# Mutations in a minibinder against a DUF2188 domain-containing protein

This site posed a mixed chemical problem: a binder had to cover a nonpolar strip on a helix while satisfying the acidic and polar groups around it and the backbone of an adjoining loop. The target was a DUF2188 domain-containing protein from Halieaceae, and the binder was a helical protein of 93 residues. All structures and effects described here were computed predictions, plausible but untested by experiment.

Target sequence: MTDVYVIRNQLGHYWGKSKAWVSGSEPKKVLRTKHEDEAVNTLFELSSKDVELRGAVVSAELSERGEPIVEVSAVPLPSAEDDIEAGEPEAIVEVEPAPTLQPETN

Starting binder sequence: NPLNVEGLSPAEKRYLIRTIMENREDLAETMRELIRFPKRRGFYSRKARRNFRIFKMIFRRYYRLLERLGASRRILRRMRRIYMEVMEEEARQ

Predicted structure:
């Protein structure tokens, strides 16, 4: 089986062809490459724009349909676009009782 | 507004400092990995040089942000050490 590389974040979501994070429930929407260095380059660019990103390049096998076999996260996608410090305080639409980077309780 | 450092509580500042350090460690590892890939002349040489310049600029931005958040001297020394490890990796290539 030919492996490909995908980019997974701390919520278990994958970087999509649409330049947005996707859950992996539709594997055809996940950006993939056969070249590890291209995936690592993409991760670098994403990490440089998003201080909260804890991402990794992971290898995935292709299904019989040629789609990456990925683990689908139970964590729902945020509704906001992935804007990195756009200058607007409310880049994320959620109710904001605390900063976007919420402190650990422990 | 979470980007207004002066409006943040001490707990929020500690959280941001930790988050930035973790992200910066990840970024540095990613940059070192990019440096180590075999160079295909042209395409990856240009990307690698651009990413290296971006890494240096971002390091300065986050270092200044850590200072504004009140990061300890120990944390700032760690940030510098992470930076120097990337510089050393580049020099080995």
């Amino acid at each position: 089986m030919t492996d490909v590389y995908v980019i997974r974040n701390q919520l278990g979501h994958y970087w999509g062809k649409s330049k947005a994070w996707v859950s992996g429930s539709e594997p055809k929407k996940v950006l993939r490459t056969k070249h590890e260095d291209e995936a690592v380059n993409t991760l670098f660019e994403l990490s440089s724009k998003d201080v909260e990103l804890r991402g990794a390049v992971v290898s995935a096998e292709l299904s019989e349909r040629g789609e990456p076999i990925v683990e689908v996260s139970a964590v729902p996608l945020p509704s906001a676009e992935d804007d990195i410090e756009a200058g607007e305080p409310e880049a994320i639409v959620e109710v904001e009782p605390a900063p976007t980077l919420q402190p650990e309780t422990n | 507004n979470p980007l207004n450092v002066e409006g943040l509580s001490p707990a929020e500042k500690r959280y941001l400092i930790r988050t930035i350090m973790e992200n910066r460690e990840d970024l540095a590892e990613t940059m070192r990995e990019l440096i180590r890939f075999p160079k295909r002349r042209g395409f990856y040489s240009r990307k690698a040089r651009r990413n290296f310049r971006i890494f240096k600029m971002i390091f300065r931005r986050y270092y200044r942000l850590l200072e504004r958040l009140g990061a300890s001297r120990r944390i700032l020394r760690r940030m510098r050490r992470i930076y120097m490890e990337v510089m050393e990796e580049e020099a080995r290539q």

Each candidate was made from, and compared with, the parent, meaning the best design at that point. Residues belong to the binder unless marked as the target's.

## Proline 2 to asparagine, threonine 30 to leucine, phenylalanine 43 to histidine

Thr30 rested against target Leu43 and Phe44, Pro2 grazed target Glu96, and Phe43 had no stable partner. The predicted effect was strongly negative. The binder adopted a different pose, with none of the new residues engaged, and the contacts did not reveal which mutation was responsible.

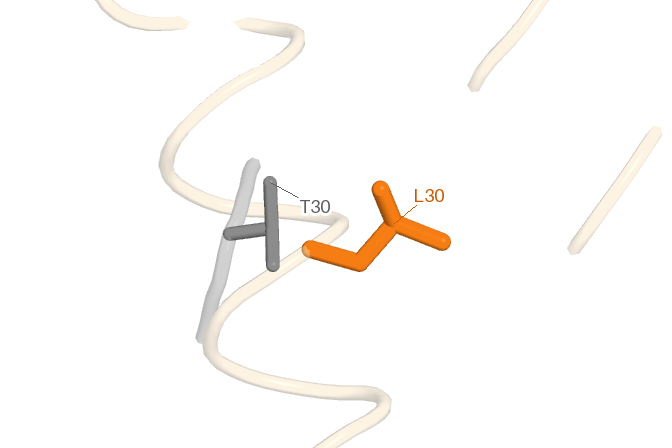
Threonine 30 to leucine, with the parent overlaid on the new pose; old side chains are gray, new ones orange, and target residues blue when near enough to appear. In every panel, a dashed line is a polar contact in that particular model; the text goes by what most predictions agree on, which may be fewer bonds.

## Asparagine 1 to phenylalanine, asparagine 23 to tryptophan

Asn23 hydrogen-bonded to the backbone of target Asp50, Val51 and Leu53, while Asn1 was unengaged. This candidate was predicted to bind far worse. Trp23 bonded to target Ser47 and Asp50, and Phe1 reached target Val51, but Thr19, Asp26 and Tyr62 lost packing against the target loop. The bulky indole probably could not replace a compact amide there.

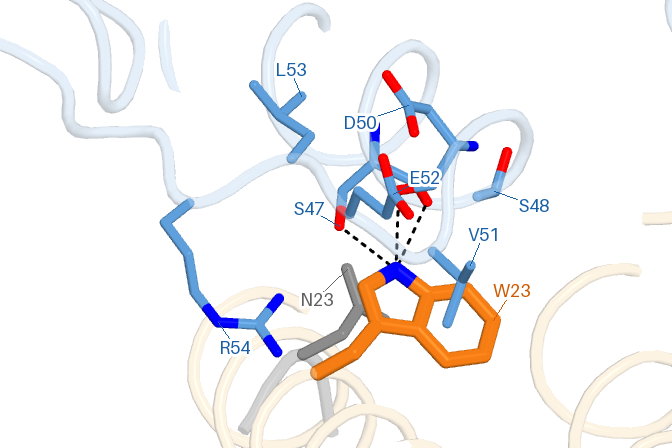
Asparagine 23 to tryptophan, beside target Ser47, Asp50, Val51 and Leu53.

## Glutamate 22 to tryptophan, tyrosine 44 to histidine, asparagine 51 to leucine

Glu22 formed a salt bridge with target Arg54, Tyr44 touched target Asp37, and Asn51 bonded to target Asn41 beside target Phe44. Much worse binding was predicted, and no reliable pose emerged. Removing two polar interactions together was a plausible cause.

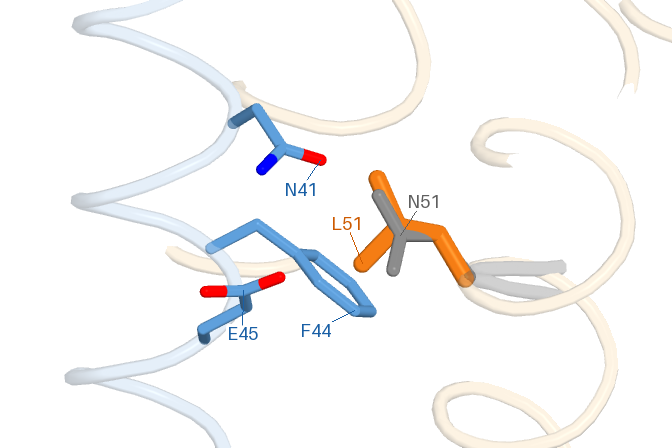
Asparagine 51 to leucine, overlaid on the parent pose near target Asn41, Phe44 and Glu45.

## Glutamate 22 to glutamine, phenylalanine 37 to asparagine

Phe37 covered target Glu36, Asp37 and Val40, and Glu22 paired with target Arg54. The pair had a large negative predicted effect. The binder could not be placed confidently, perhaps because the amides supplied neither the charge nor the broad aromatic surface.

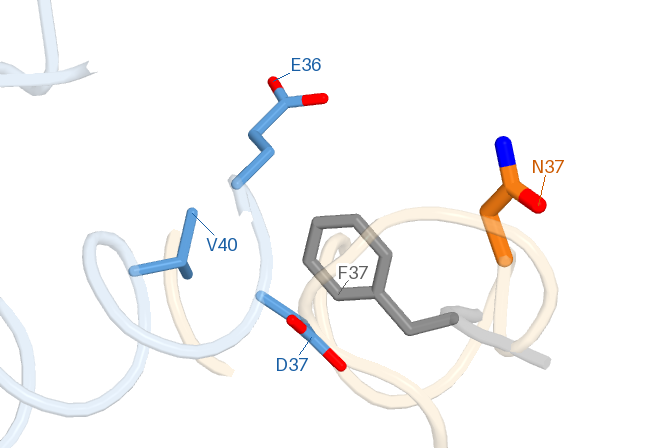
Phenylalanine 37 to asparagine, overlaid on the parent pose near target Glu36, Asp37 and Val40.

## Glutamate 12 to phenylalanine, tyrosine 15 to histidine, tyrosine 44 to phenylalanine

Of these, only Tyr44 had a steady contact, with target Asp37. The predicted effect was about neutral, and the parent was retained. The binder's new Phe44 kept that contact, suggesting a dispensable hydroxyl, while Phe12 merely brushed target Val93.

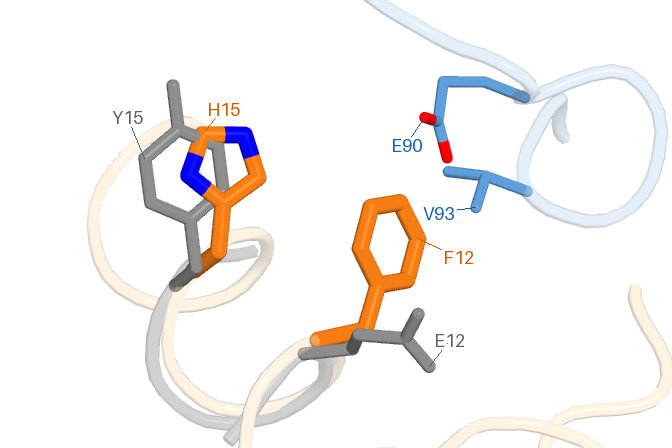
Tyrosine 15 to histidine and glutamate 12 to phenylalanine, with target Glu90 and Val93 and the parent overlaid on the new pose.

## Leucine 3 to tyrosine, methionine 31 to leucine, asparagine 51 to threonine

Met31 and Asn51 both touched target Phe44, Asn51 also bonded to target Asn41, and Leu3 was unengaged. The candidate was predicted to bind much worse. Leu31 and Thr51 still met the target's ring, but the hydrogen bond disappeared and Leu34 slipped off that ring. Either loss may have mattered.

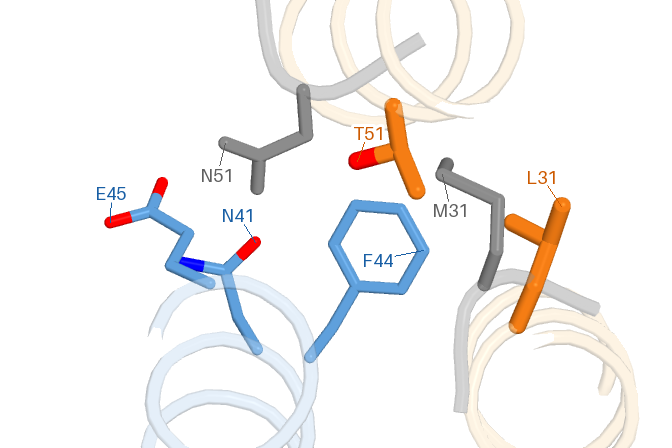
Asparagine 51 to threonine and methionine 31 to leucine, with target Asn41, Phe44 and Glu45.

## Proline 2 to glutamine, aspartate 26 to isoleucine, leucine 34 to tyrosine

Asp26 paired with target Arg54, Leu34 nestled among target Val40, Asn41 and Phe44, and Pro2 grazed target Glu96. The predicted effect was sharply negative, leaving the pose uncertain. Crowding by tyrosine and the missing salt bridge were both possible explanations.

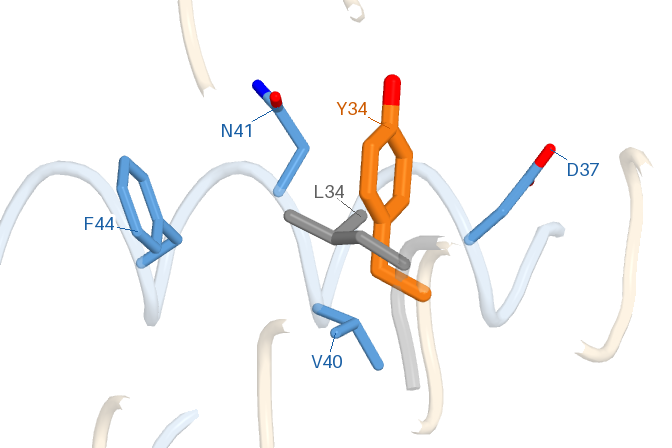
Leucine 34 to tyrosine, overlaid on the parent pose near target Val40, Asn41 and Phe44.

## Leucine 27 to tryptophan, lysine 47 to arginine

Leu27 lay against target Phe44, Ser47 and Ser48, and Lys47 formed a salt bridge with target Glu45. The predicted effect was positive, and this candidate became the parent. Both replacements preserved those contacts. Trp27 added a hydrogen bond to target Ser48, while Arg47 touched target Asn41 and bonded to target Thr42. Asn51 also gained a bond to target Glu45. This richer polar network may have outweighed some lost packing on the target loop.

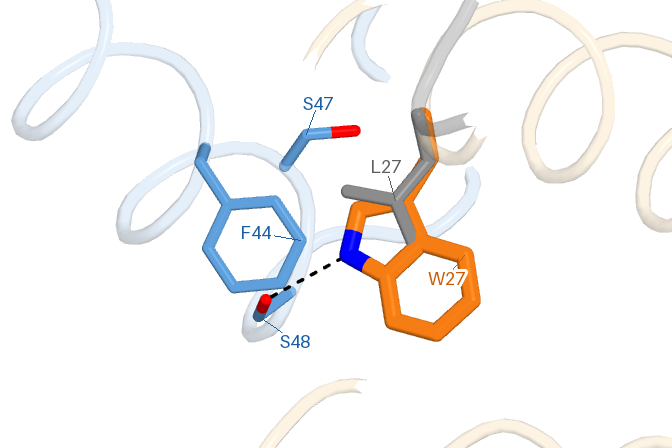
Leucine 27 to tryptophan, beside target Phe44, Ser47 and Ser48.

## Asparagine 1 to serine, arginine 24 to phenylalanine, alanine 48 to phenylalanine

Arg24 bonded to the backbone of target Ser47, Ala48 skimmed target Asn41, and Asn1 was unengaged. Binding was predicted to be worse. Phe24 found no stable partner and Phe48 added no contact, so the lost backbone bond probably contributed.

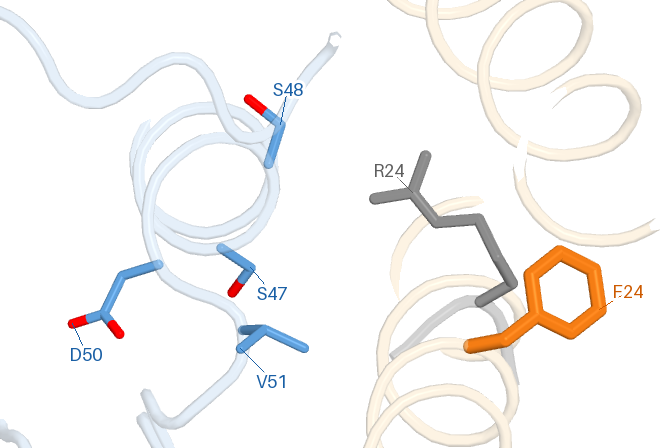
Arginine 24 to phenylalanine, near target Ser47, Ser48, Asp50 and Val51.

## Tryptophan 27 to arginine, threonine 30 to leucine, alanine 48 to phenylalanine

Trp27 and Thr30 both met target Phe44 and its neighbors, while Ala48 lay just within reach of target Asn41. A strongly negative effect was predicted, with no dependable pose. Placing arginine's charge against the nonpolar strip was a possible cause, though it was not tested alone.

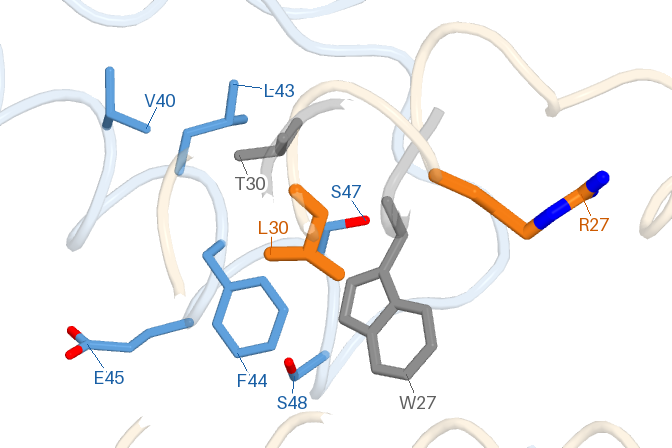
Tryptophan 27 to arginine and threonine 30 to leucine, overlaid on the parent pose near target Leu43, Phe44 and Ser48.

## Tryptophan 27 to isoleucine, serine 45 to histidine

Trp27 spanned target Phe44, Ser47 and Ser48, and Ser45 brushed target Asn41. This candidate was predicted to bind worse. Ile27 no longer reached target Ser48, His45 was unengaged, and Arg24 lost its backbone bond. A β-branched side chain may have fitted this helical position poorly.

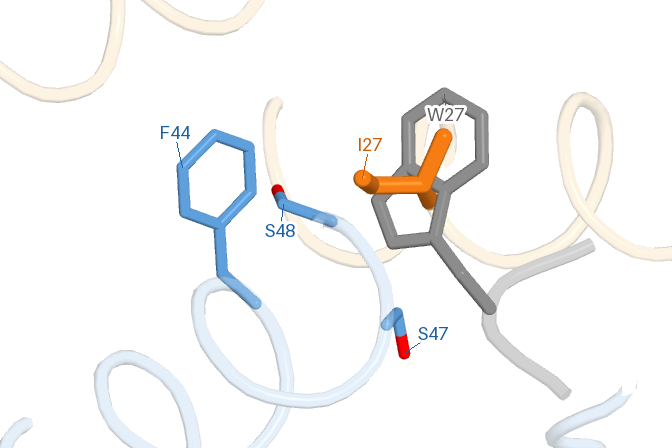
Tryptophan 27 to isoleucine, beside target Phe44, Ser47 and Ser48.

## Tyrosine 15 to leucine, isoleucine 20 to glycine

Tyr15 and Ile20 made only glancing contacts, with target Glu52 and Val51 respectively. The predicted effect was large and negative, and the pose was unresolved. Such faint contacts did not explain this, but glycine might have destabilized the first helix.

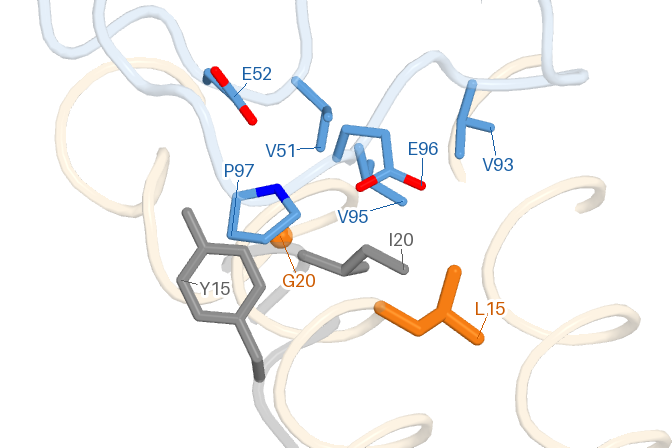
Tyrosine 15 to leucine and isoleucine 20 to glycine, overlaid on the parent pose near target Val51, Glu52 and Val95.

## Asparagine 1 to serine, leucine 3 to valine, tryptophan 27 to leucine

Asn1 and Leu3 had no stable partners, whereas Trp27 covered the target helix and bonded to its Ser48. Predicted binding was essentially unchanged, and the parent stayed. Leu27 lost the bond but still touched target Phe44, Ser47 and Ser48. That coverage apparently sufficed, hinting that the earlier gain owed more to Arg47.

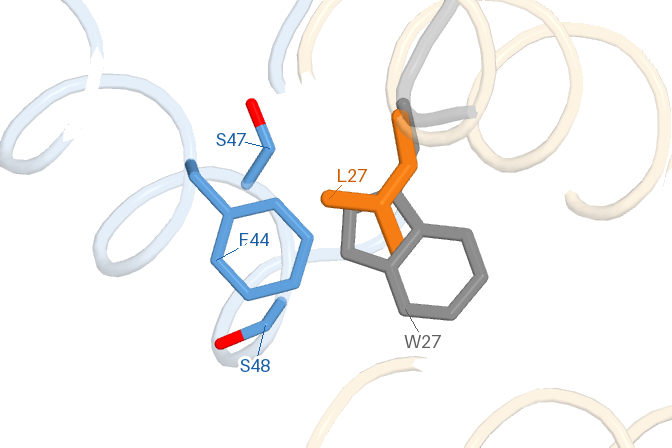
Tryptophan 27 to leucine, beside target Phe44, Ser47 and Ser48.

## Tryptophan 27 to leucine, threonine 30 to leucine, proline 38 to alanine

Trp27 contacted target Phe44, Ser47 and Ser48, Thr30 met target Leu43 and Phe44, and Pro38 was unengaged. The candidate was predicted to bind better and became the parent. Both leucines kept the existing packing, and Leu30 additionally reached target Val40. Ala38 made no steady contact but may have regularized the helix. Wider nonpolar coverage could also have helped, although Leu30 had appeared in two much poorer candidates, so it did not guarantee a gain.

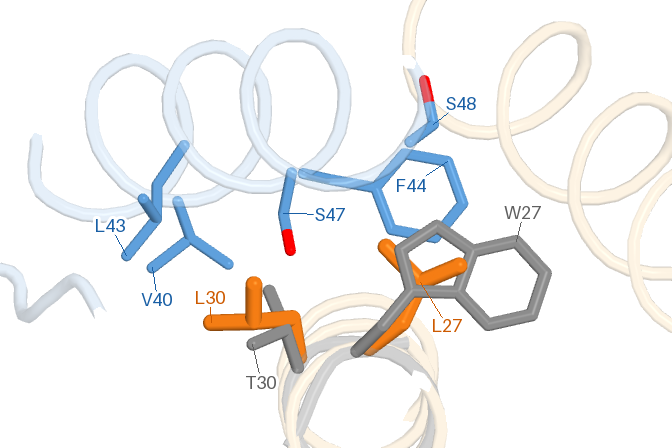
Tryptophan 27 to leucine and threonine 30 to leucine, near target Val40, Leu43 and Phe44, with the previous parent overlaid on the new pose.

## Arginine 64 to glutamate, arginine 68 to lysine, tyrosine 83 to valine

Only Arg68 had a steady partner, forming a salt bridge with target Glu96. Far worse binding was predicted, without a trustworthy pose. The contacts explained little, but reduced positive charge near an acidic target or a disturbed binder fold might have been responsible.

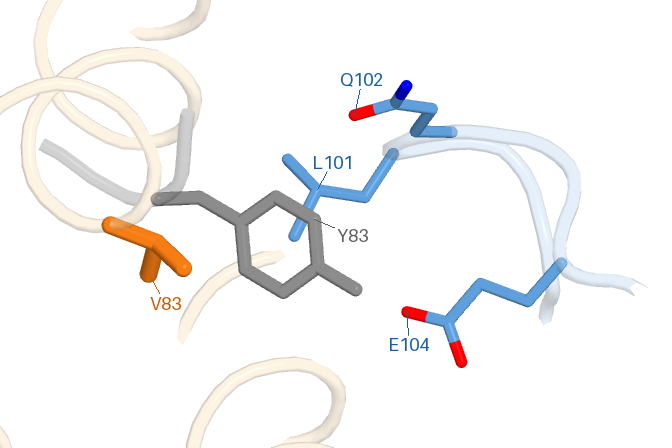
Tyrosine 83 to valine, overlaid on the parent pose with target Leu101, Gln102 and Glu104.

## Leucine 34 to tryptophan, arginine 60 to methionine

Leu34 sat among target Val40, Asn41 and Phe44, while Arg60 was unengaged. The predicted effect was strongly negative, and no convincing complex was obtained. As with tyrosine, a large ring at position 34 probably exceeded the available space.

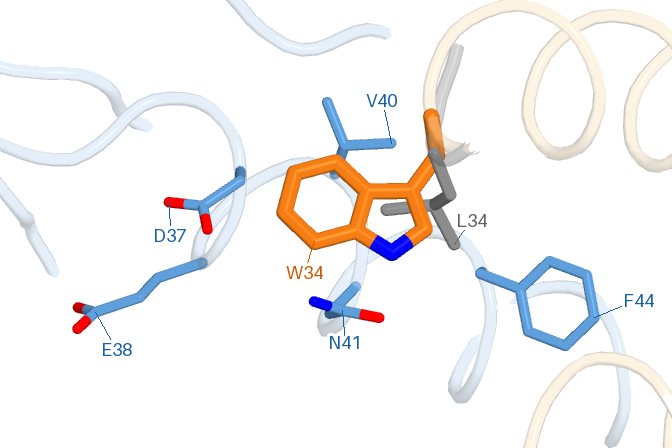
Leucine 34 to tryptophan, overlaid on the parent pose near target Val40, Asn41 and Phe44.

## The resulting design and the target's preferences

The best design carried threonine 30 to leucine, proline 38 to alanine and lysine 47 to arginine, with position 27 back at leucine. It was predicted to bind far better than the start, through a confidently modelled interface.

Final binder sequence: NPLNVEGLSPAEKRYLIRTIMENREDLAELMRELIRFAKRRGFYSRRARRNFRIFKMIFRRYYRLLERLGASRRILRRMRRIYMEVMEEEARQ

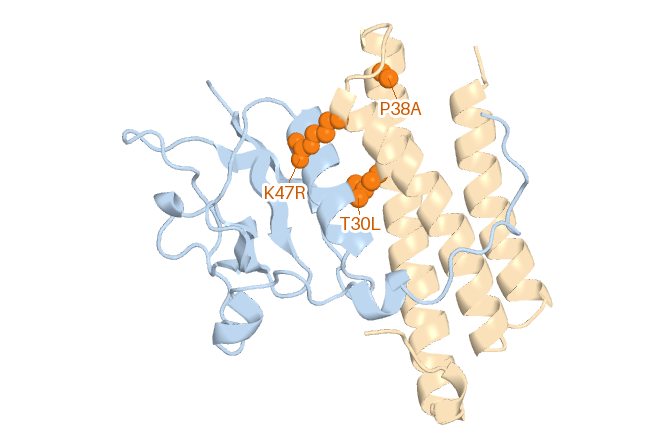
The final complex, with the target pale blue, the binder pale orange and side chains differing from the start as orange spheres.

The predictions favored a nonpolar cradle for target Phe44, built from Leu27, Leu30, Met31, Leu34, Ile54 and Phe55, with Phe37 extending over target Val40. Position 27 accepted leucine or tryptophan, both of which reached target Ser48. Around this core, the favored anchors were polar: Asn23 and Arg24 for the target backbone, Asn51 and Arg47 for target Asn41 and Glu45, and acidic residues at 22 and 26 for target Arg54.

Because mutations came in groups, individual preferences remained inferences. With that caution, the predictions argued against large aromatics at 23, 24 or 34, arginine or isoleucine at 27, glycine at 20, a small polar residue at 37, and removal of the amides and charges bordering the nonpolar core.